Mutational analysis of an antibody Fv against a TumE family protein

The target, a bacterial toxin-antitoxin protein of the TumE family: MLILKLLSDADFIVSYEVHDYRQWDRGFYYNIRIVFIDSSMLIAREYIDEPQRDYSFHWQNSDNKLLKRWDNAPHYRELMTFPYHMHMESWVIESMVVSLEDVLTQIEGILKDKKS

The starting Fv: VH: DVQLQESGPSLVKPSQTLSLTCSVTGDSITNGDLSWIRKFPGNRLEYMGYVIFGGHIFYNPSLKSRISITRDTSKNQYYLDLNSVTTEDTATYYCANDPTGYWGQGTLVTVSA VL: DIVLTQSPATLSVTPGNSVSLSCRASQSVDNTLHWYQQKSHESPRLLIKFANQRASGIPSRFSGSGSGTDFTLSINSVETEDFGMYFCQQRLRPPATFGGGTKLEIK

Structure prediction before any mutation:
């Protein structure tokens, strides 16, 4: 509900489509596709089952080429040389402290810098 | 763009495990969603389970003790195992991305001695 | 589990006439109710999503209405290709469930 208001108020968003939305006592899941004024697209997914939170925000251009991705999925488990990967702070920090609103703010900034 | 195809045996004996594969083409399943759904004789549809990104699964509670859904991202496939089948498990089995309306063709599985 | 009750179980109609199919939920599903068509020997086809939004490629003679617990699928001027099974589905509250279906057949 509040997510949809955030999307409707943004002048850099052309349209959005809710692909899936589920809710239960301890959480929810959504899958939303968001189209921006440059025809790029964000595929936004978030899963909460208290206390667990997982997200995947996948930003791609009109040719489906990846622009940027924010997630906290453990797809780097095979790189268990732990001390070396801890020094990649931007990667870890982005993974741990990201909301949909944060992602939209970053995208807005990128789009408005190019336009101006 | 995305295509789904079920495969597996058409005949399974009671008490055995029913094992099906859903092959996906046109996109990677690493962050994909999938439903397993079956249609019984008499046109009743039942959700069996739903997989989302991160490997989270919503099993139908009526099947939870007998069902397992897994995947292999290197083969771009999802799997369904249903243990201890009876003749009441005779149905057409589908894999689907039901939010987008893409369903496989379905595969009929008969459970018979 | 949310039970979806569809009525009537069978609906006989002469082509050209209009029909309405009912789906009642045991608890509110807000607007998160979907309609599928299944013809003989075919996979289900999404018709209506979120109560009233036609899926891509669905003719305008199909429409949906309702919210909460009471939902209706309307077919204006039924065509011969419309005969078959119609199912409602909810996915808002796990586990997802289907209604028992309405068979639309020629009168």
């Amino acid at each position: 509900m509040l997510i949809l208001k955030l999307l409707s108020d943004a002048d850099f968003i052309v349209s959005y489509e809710v692909h899936d939305y589920r809710q239960w006592d301890r959480g929810f899941y959504y899958n939303i596709r968001i189209v921006f004024i440059d025809s790029s697209m964000l595929i936004a997914r978030e899963y909460i089952d208290e206390p667990q939170r997982d997200y995947s925000f996948h930003w791609q251009n009109s040719d489906n080429k990846l622009l940027k991705r924010w997630d906290n999925a453990p797809h780097y488990r095979e790189l268990m040389t732990f001390p070396y990967h801890m020094h990649m702070e931007s990667w870890v920090i982005e993974s741990m402290v990201v909301s949909l609103e944060d992602v939209l703010t970053q995208i807005e900034g990128i789009l408005k810098d190019k336009k101006s | 763009d995305v295509q789904l195809q079920e495969s597996g045996p058409s005949l399974v004996k009671p008490s055995q495990t029913l094992s099906l594969t859903c092959s996906v083409t046109g996109d990677s399943i690493t962050n994909g969603d999938l439903s397993w759904i079956r249609k019984f004789p008499g046109n009743r549809l039942e959700y069996m389970g739903y997989v989302i990104f991160g490997g989270h699964i919503f099993y139908n509670p009526s099947l939870k003790s007998r069902i397992s859904i897994t995947r292999d991202t290197s083969k771009n496939q999802y799997y369904l195992d249903l243990n201890s089948v009876t003749t009441e498990d005779t149905a057409t089995y589908y894999c689907a991305n039901d939010p987008t309306g893409y369903w496989g063709q379905g595969t009929l599985v008969t459970v018979s001695a | 589990d949310i039970v979806l009750t569809q009525s009537p179980a069978t609906l006989s109609v002469t082509p050209g006439n209009s029909v309405s199919l009912s789906c009642r939920a045991s608890q509110s599903v807000d607007n998160t109710l979907h309609w599928y068509q299944q013809k003989s020997h075919e996979s289900p086809r999404l018709l209506i999503k979120f109560a009233n939004q036609r899926a891509s490629g669905i003719p305008s003679r199909f429409s949906g209405s309702g919210s909460g617990t009471d939902f209706t699928l309307s077919i204006n001027s039924v065509e011969t290709e419309d005969f078959g099974m119609y199912f409602c589905q909810q996915r808002l509250r796990p586990p997802a469930t289907f209604g028992g279906g309405t068979k639309l057949e020629i009168k």

Binder residues carry the prefix H: or L: for the heavy or light chain, target residues have none, and numbering is sequential along each chain. No experiment underlies the structures or binding outcomes described here; all are computed predictions.

The site lies mainly on the target's strands. CDR-H2 covers Y29, R45, Y47 and D54, while H:D33 pairs with R45. The light chain and CDR-H3 meet the stretch from E17 to W24. Each trial mutates the best design so far, termed the parent.

1. H:I52L+L:K49R changes an isoleucine resting against Y29 and Y47 and a framework lysine paired with E17. The predicted affinity exceeds that of the parent, and both mutations are carried forward. H:L52 keeps both tyrosine contacts, while L:R49 preserves the salt bridge and also reaches H19. Either leucine's shape or arginine's broader reach could be responsible.

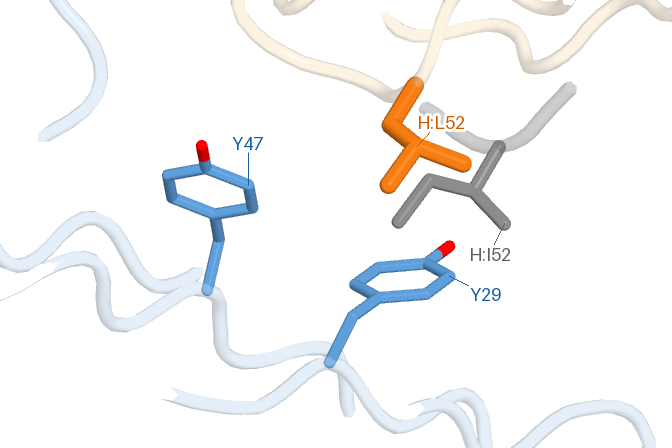
H:I52L beside Y29 and Y47, with the old side chain gray, the new one orange and target residues blue. Throughout, dashed lines are the polar contacts of just the one model drawn; the text follows the consensus of the predictions, so the two can differ.

2. H:H56N replaces a CDR-H2 histidine that lies against Y47 and hydrogen-bonds to D54. Relative to the parent, the computed binding outcome is a wash, and histidine stays. Asparagine keeps both interactions and adds a hydrogen bond to Q52, suggesting that either polar side chain can fill this role.

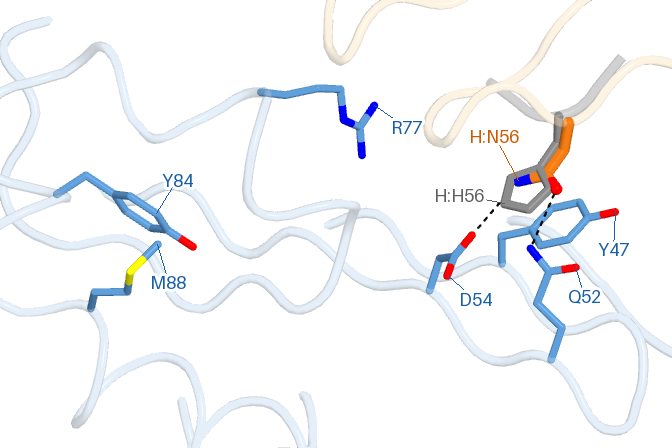
H:H56N with target residues including Y47, Q52 and D54.

3. L:R91K+L:P94A alters CDR-L3, where the arginine pairs with D20, hydrogen-bonds to the H19 backbone and lies against R22, and the proline grazes Q23. The predicted verdict is reduced binding, so neither is kept. Lysine retains the salt bridge but loses the backbone bond, and alanine makes no lasting contact. Charge alone may be insufficient at L:91, although the loss of proline could also matter.

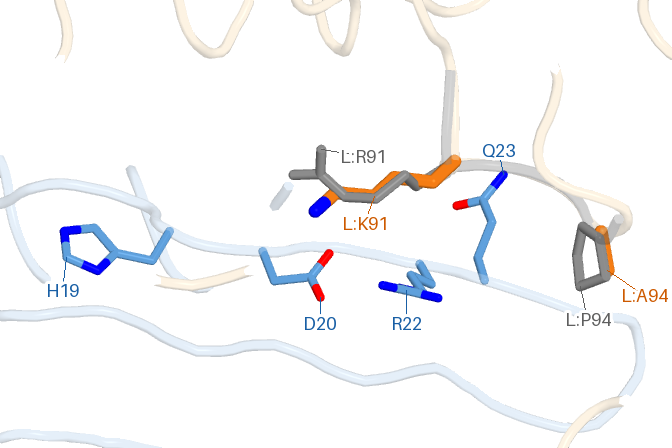
L:R91K+L:P94A with H19, D20, R22 and Q23.

4. H:S35Q+L:R93Q changes residues of CDR-H1 and CDR-L3 that only skim R22 and Q23, respectively. In this variant the modelled hold on the target is far weaker, and the parent stands. H:Q35 finds no stable partner, L:Q93 remains marginal, and hydrogen bonds from H:Y47 to R22 and from L:R91 to H19 disappear. The mutated residues' own contacts do not explain so large a loss, which may be indirect.

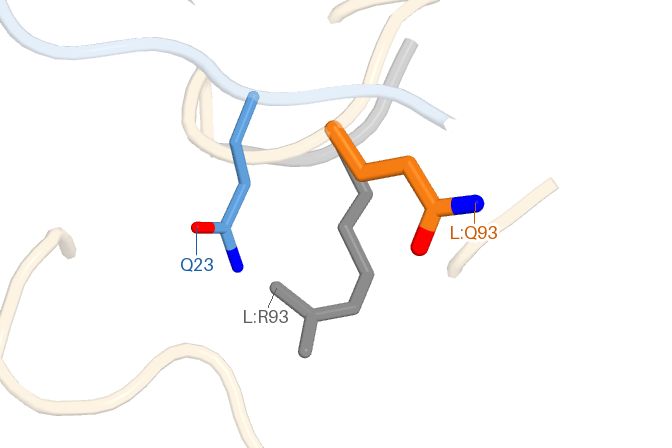
L:R93Q beside Q23.

5. H:F53Q+L:R49K replaces a CDR-H2 phenylalanine that spans Y29, R45 to Y47 and D54 to S56, together with the arginine contacting E17 and H19. The predicted affinity trails that of the parent, which is retained. H:Q53 touches only R45, L:K49 keeps only E17, and the Fv repositions, losing the salt bridge between H:D33 and R45. Reduced nonpolar coverage at H:53 is a plausible cause, though it is not isolated.

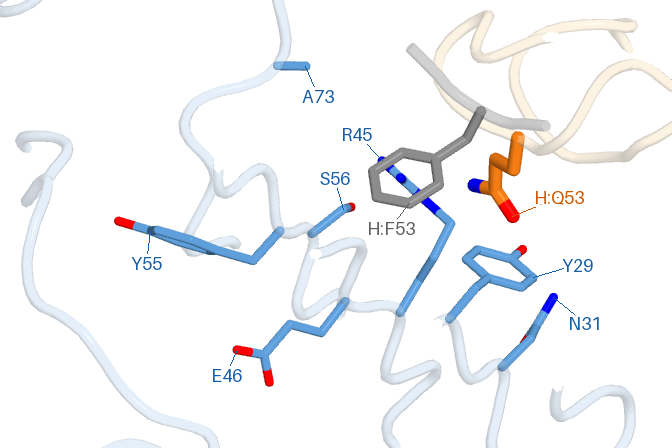
H:F53Q with target residues including Y29, R45, Y55 and S56.

6. H:F53L+L:P94L changes the same broadly contacting phenylalanine and the proline at the edge of Q23. Against the parent, the computed outcome is a gain in binding, and both mutations are adopted. H:L53 covers R45 and D54 to S56, whereas L:L94 has no persistent partner. Elsewhere H:I29 reaches I43 and H58, and H:D98 pairs with R22, although L:R49 loses its salt bridge. A smaller hydrophobic residue may let neighbouring loops settle differently, but so might removing the proline.

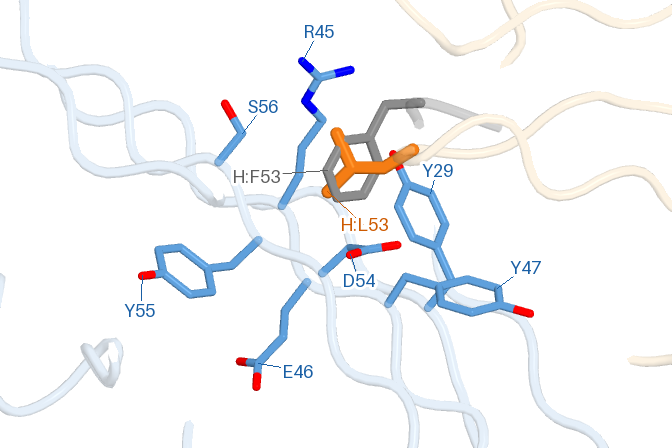
H:F53L with Y29, R45 to Y47 and D54 to S56.

7. H:Y50K+H:L53V alters the CDR-H2 tyrosine lying against R22 and the leucine covering R45 and D54 to S56. The predicted verdict is greatly reduced binding, and the pair is discarded. The variant cannot be placed reliably on the target, so its contacts are unknown. Lysine may be repelled by R22, and valine may be too short to replace leucine.

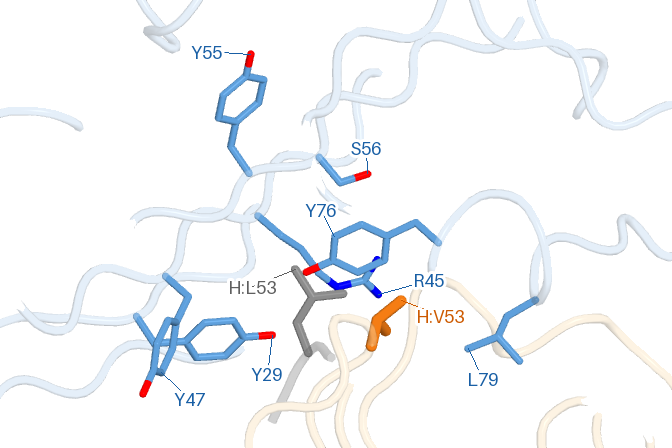
H:L53V with target residues including Y29, R45, Y55 and S56.

8. H:G54K+L:T32P changes a CDR-H2 glycine and a CDR-L1 threonine in glancing contact with D54 and Y21, respectively. The binder's modelled hold is weaker, and the parent remains. H:K54 lies along D54 and A73 and hydrogen-bonds to the N72 backbone, while L:P32 does not engage the target. Removing a flexible glycine or introducing a rigid proline may cost more than the added contacts return.

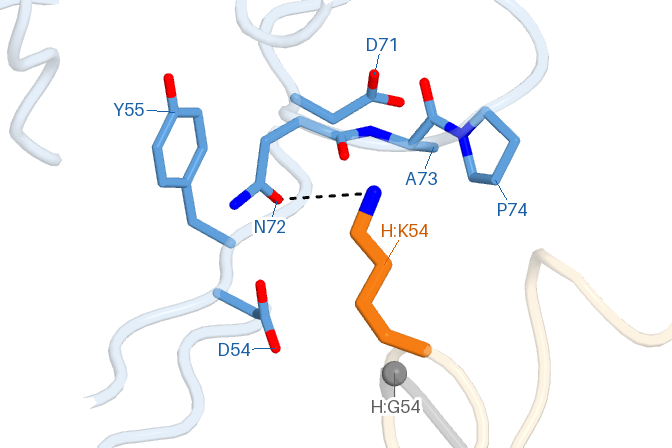
H:G54K with target residues including D54, N72 and A73.

9. H:G32L+H:P99A replaces a CDR-H1 glycine without a regular partner and a CDR-H3 proline that, in this parent, touches the target's N31. The expected affinity roughly equals that of the parent, so neither is kept. The Fv adopts a different position, with H:A99 against D20 and H:L32 brushing R45. New CDR-H2 backbone bonds to R77 and M80 may offset the loss of the H:I29 contacts.

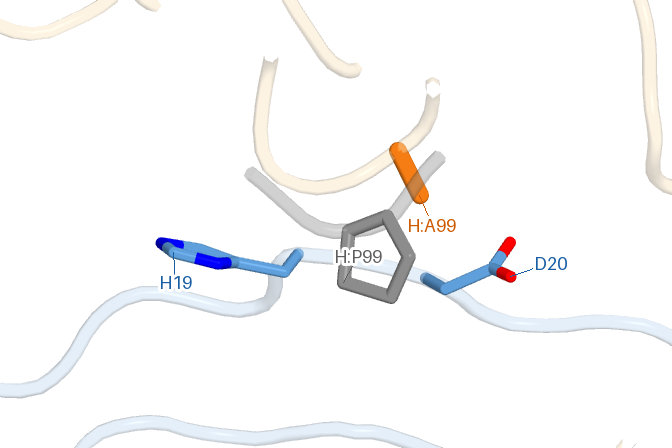
H:P99A beside H19 and D20, with the old binder superposed on the new pose.

10. H:T30E+H:L52I changes a CDR-H1 threonine on the fringe of R33 and R45 and the leucine contacting R22, Y29 and Y47. Compared with the parent, the predicted outcome is a large loss of binding, and both are dropped. H:E30 bonds to R45 through its backbone, H:I52 keeps the tyrosines but loses R22, and the H:I29 contacts vanish. A preference for leucine at H:52 would agree with trial 1, though neither trial isolates it.

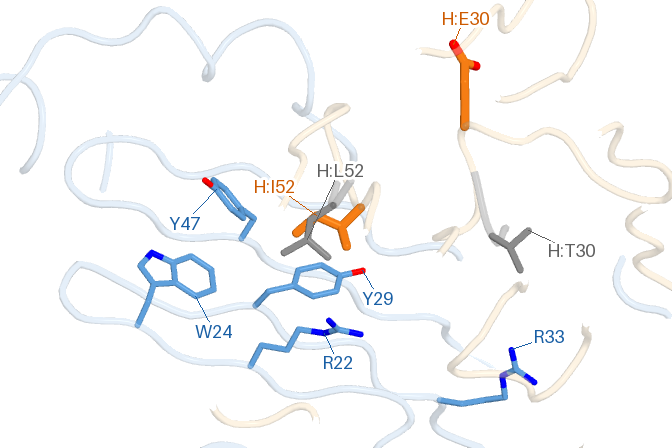
H:T30E+H:L52I with R22, W24, Y29, R33 and Y47.

11. H:G55R replaces a CDR-H2 glycine that makes no sustained contact with the target. The computed verdict is improved binding, and the variant becomes the parent. Arginine lies along D54 and A73, forms a salt bridge with D54 and hydrogen-bonds to N72. H:N31 also bonds to D71, and L:R49 regains E17, while the H:I29 contacts are lost. The gain belongs to this mutation, probably because a long cationic side chain can reach both the acidic strand residue and the adjacent loop.

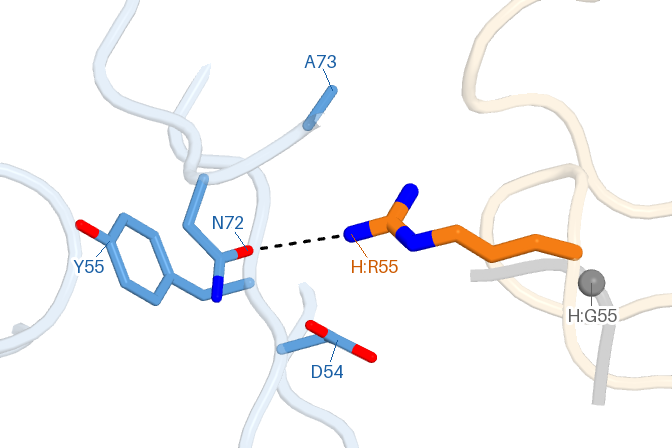
H:G55R with D54, Y55, N72 and A73.

12. L:R49H exchanges the arginine that pairs with E17 and leans on H19. The predicted hold on the target is essentially unchanged, and arginine stays. Histidine rests against E17 and hydrogen-bonds to it, suggesting that a polar contact can substitute for the salt bridge here.

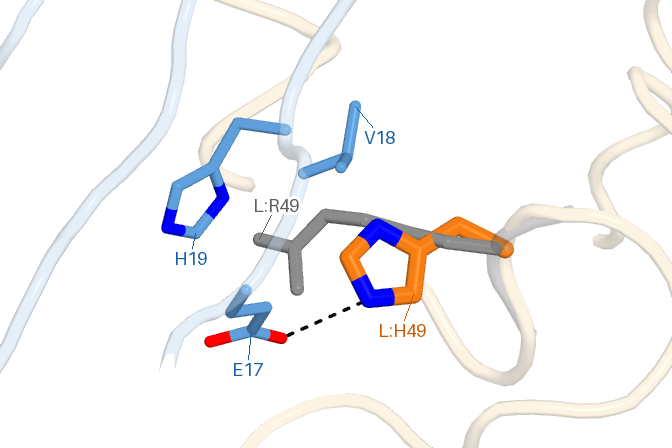
L:R49H beside E17, V18 and H19.

13. L:L92Y changes a CDR-L3 leucine that touches Y21 and Q23 and shares a backbone hydrogen bond with Q23. The computed affinity about matches that of the parent, which is kept. Tyrosine preserves the backbone bond and trades the Y21 contact for further hydrogen bonding to Q23, apparently an even exchange.

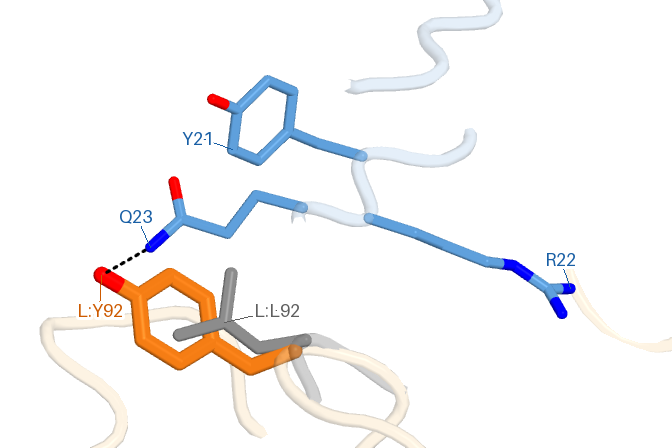
L:L92Y beside Y21, R22 and Q23.

14. H:Y50I+H:R55Q replaces the tyrosine against R22 and the arginine engaging D54, N72 and A73. The modelled outcome is a large loss of binding relative to the parent, and neither is retained. H:I50 scarcely reaches R22, H:Q55 offers only a hydrogen bond to D54, and H:N31 loses its bonds to R45 and D71. Both changes may contribute, since one removes an aromatic ring beside a cation and the other a salt bridge.

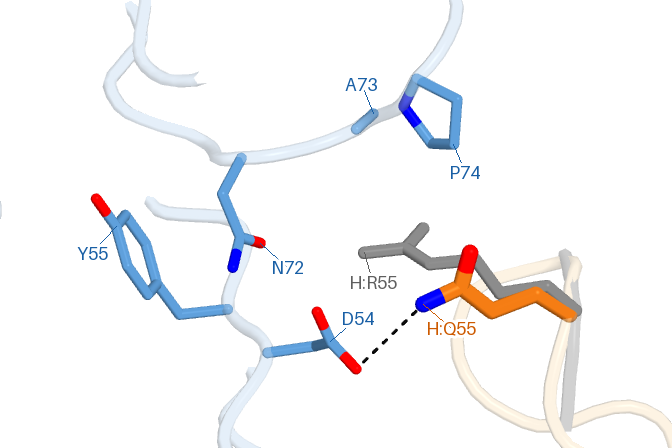
H:R55Q with D54, Y55, N72, A73 and P74.

15. L:R54L+L:R91Y changes a CDR-L2 arginine that grazes E17 and the CDR-L3 arginine contacting H19, D20 and R22. The predicted verdict is reduced binding, leaving the parent in place. L:L54 is disengaged, and L:Y91 lies against R22 without bonding to H19 or D20. As in trial 3, the loss of arginine's polar interactions at L:91 is a likely contributor.

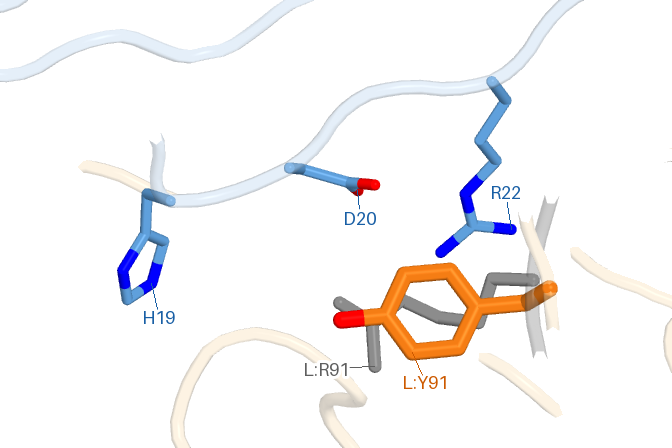
L:R91Y with H19, D20 and R22.

16. H:L52R+H:P99K replaces the leucine set among R22, Y29 and Y47 and the proline now resting on D20. The computed hold on the target is far weaker, and both are rejected. No dependable model of the complex emerges, so contacts cannot explain the result. Arginine may be poorly accommodated beside R22, and lysine may alter the conformation of CDR-H3.

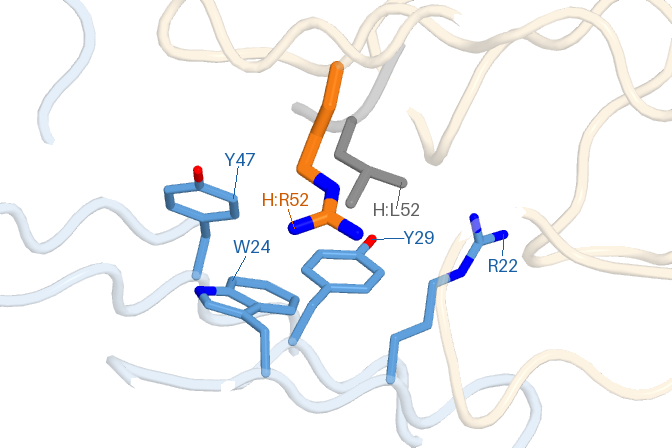
H:L52R with R22, W24, Y29 and Y47, the variant superposed on the parent's pose.

17. H:F58W+L:R91E changes a CDR-H2 phenylalanine against Y47 and the arginine that bonds to H19 and D20 alongside R22. The predicted affinity falls short of the parent's, and neither is kept. H:W58 loses the Y47 contact, while L:E91 pairs with R22 but places a negative charge near D20. Pairing with D20 may be the more useful arrangement, although the tryptophan could share responsibility.

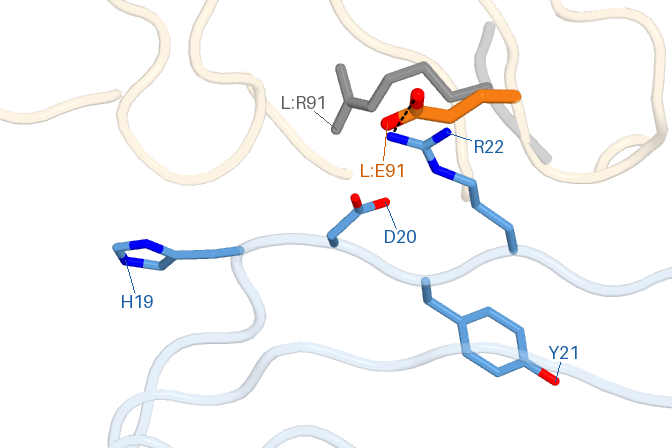
L:R91E with H19, D20, Y21 and R22.

The best design overall comes from trial 11 and carries H:I52L+H:F53L+H:G55R+L:K49R+L:P94L. It is predicted to bind far better than the starting Fv, and its interface is modelled with confidence.

Its sequence: VH: DVQLQESGPSLVKPSQTLSLTCSVTGDSITNGDLSWIRKFPGNRLEYMGYVLLGRHIFYNPSLKSRISITRDTSKNQYYLDLNSVTTEDTATYYCANDPTGYWGQGTLVTVSA VL: DIVLTQSPATLSVTPGNSVSLSCRASQSVDNTLHWYQQKSHESPRLLIRFANQRASGIPSRFSGSGSGTDFTLSINSVETEDFGMYFCQQRLRLPATFGGGTKLEIK

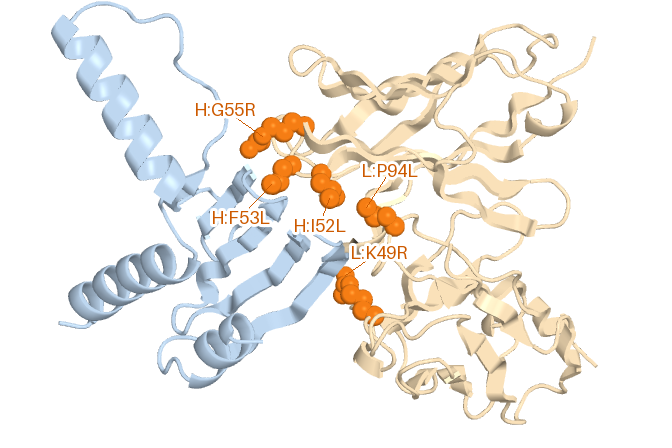
The final complex, with the target pale blue, the binder pale orange and side chains that differ from the start as orange spheres.

Against this target, the predictions favor a hydrophobic CDR-H2 surface bordered by polar contacts. Leucines at H:52 and H:53 cover the patch around Y29, R45 and Y47, with the aromatic H:Y50 against R22 and H:F58 against Y47. Arginine at H:55, reaching D54 and N72, is the only improvement attributable to a single mutation. Histidine or asparagine at H:56 also bonds to D54, and H:D33, which is never varied, pairs with R45.

On the light chain, the predictions favor arginine at L:91 to engage both D20 and the H19 backbone. L:49 accepts arginine or histidine opposite E17, and L:92 accepts leucine or tyrosine while its backbone bonds to Q23. The models discourage replacing L:R91 or H:Y50, placing isoleucine or arginine at H:52, and using glutamine or valine at H:53, although each of these cautions rests on paired mutations. They also warn against assuming that peripheral positions are free to change, or that added contacts alone will raise predicted affinity.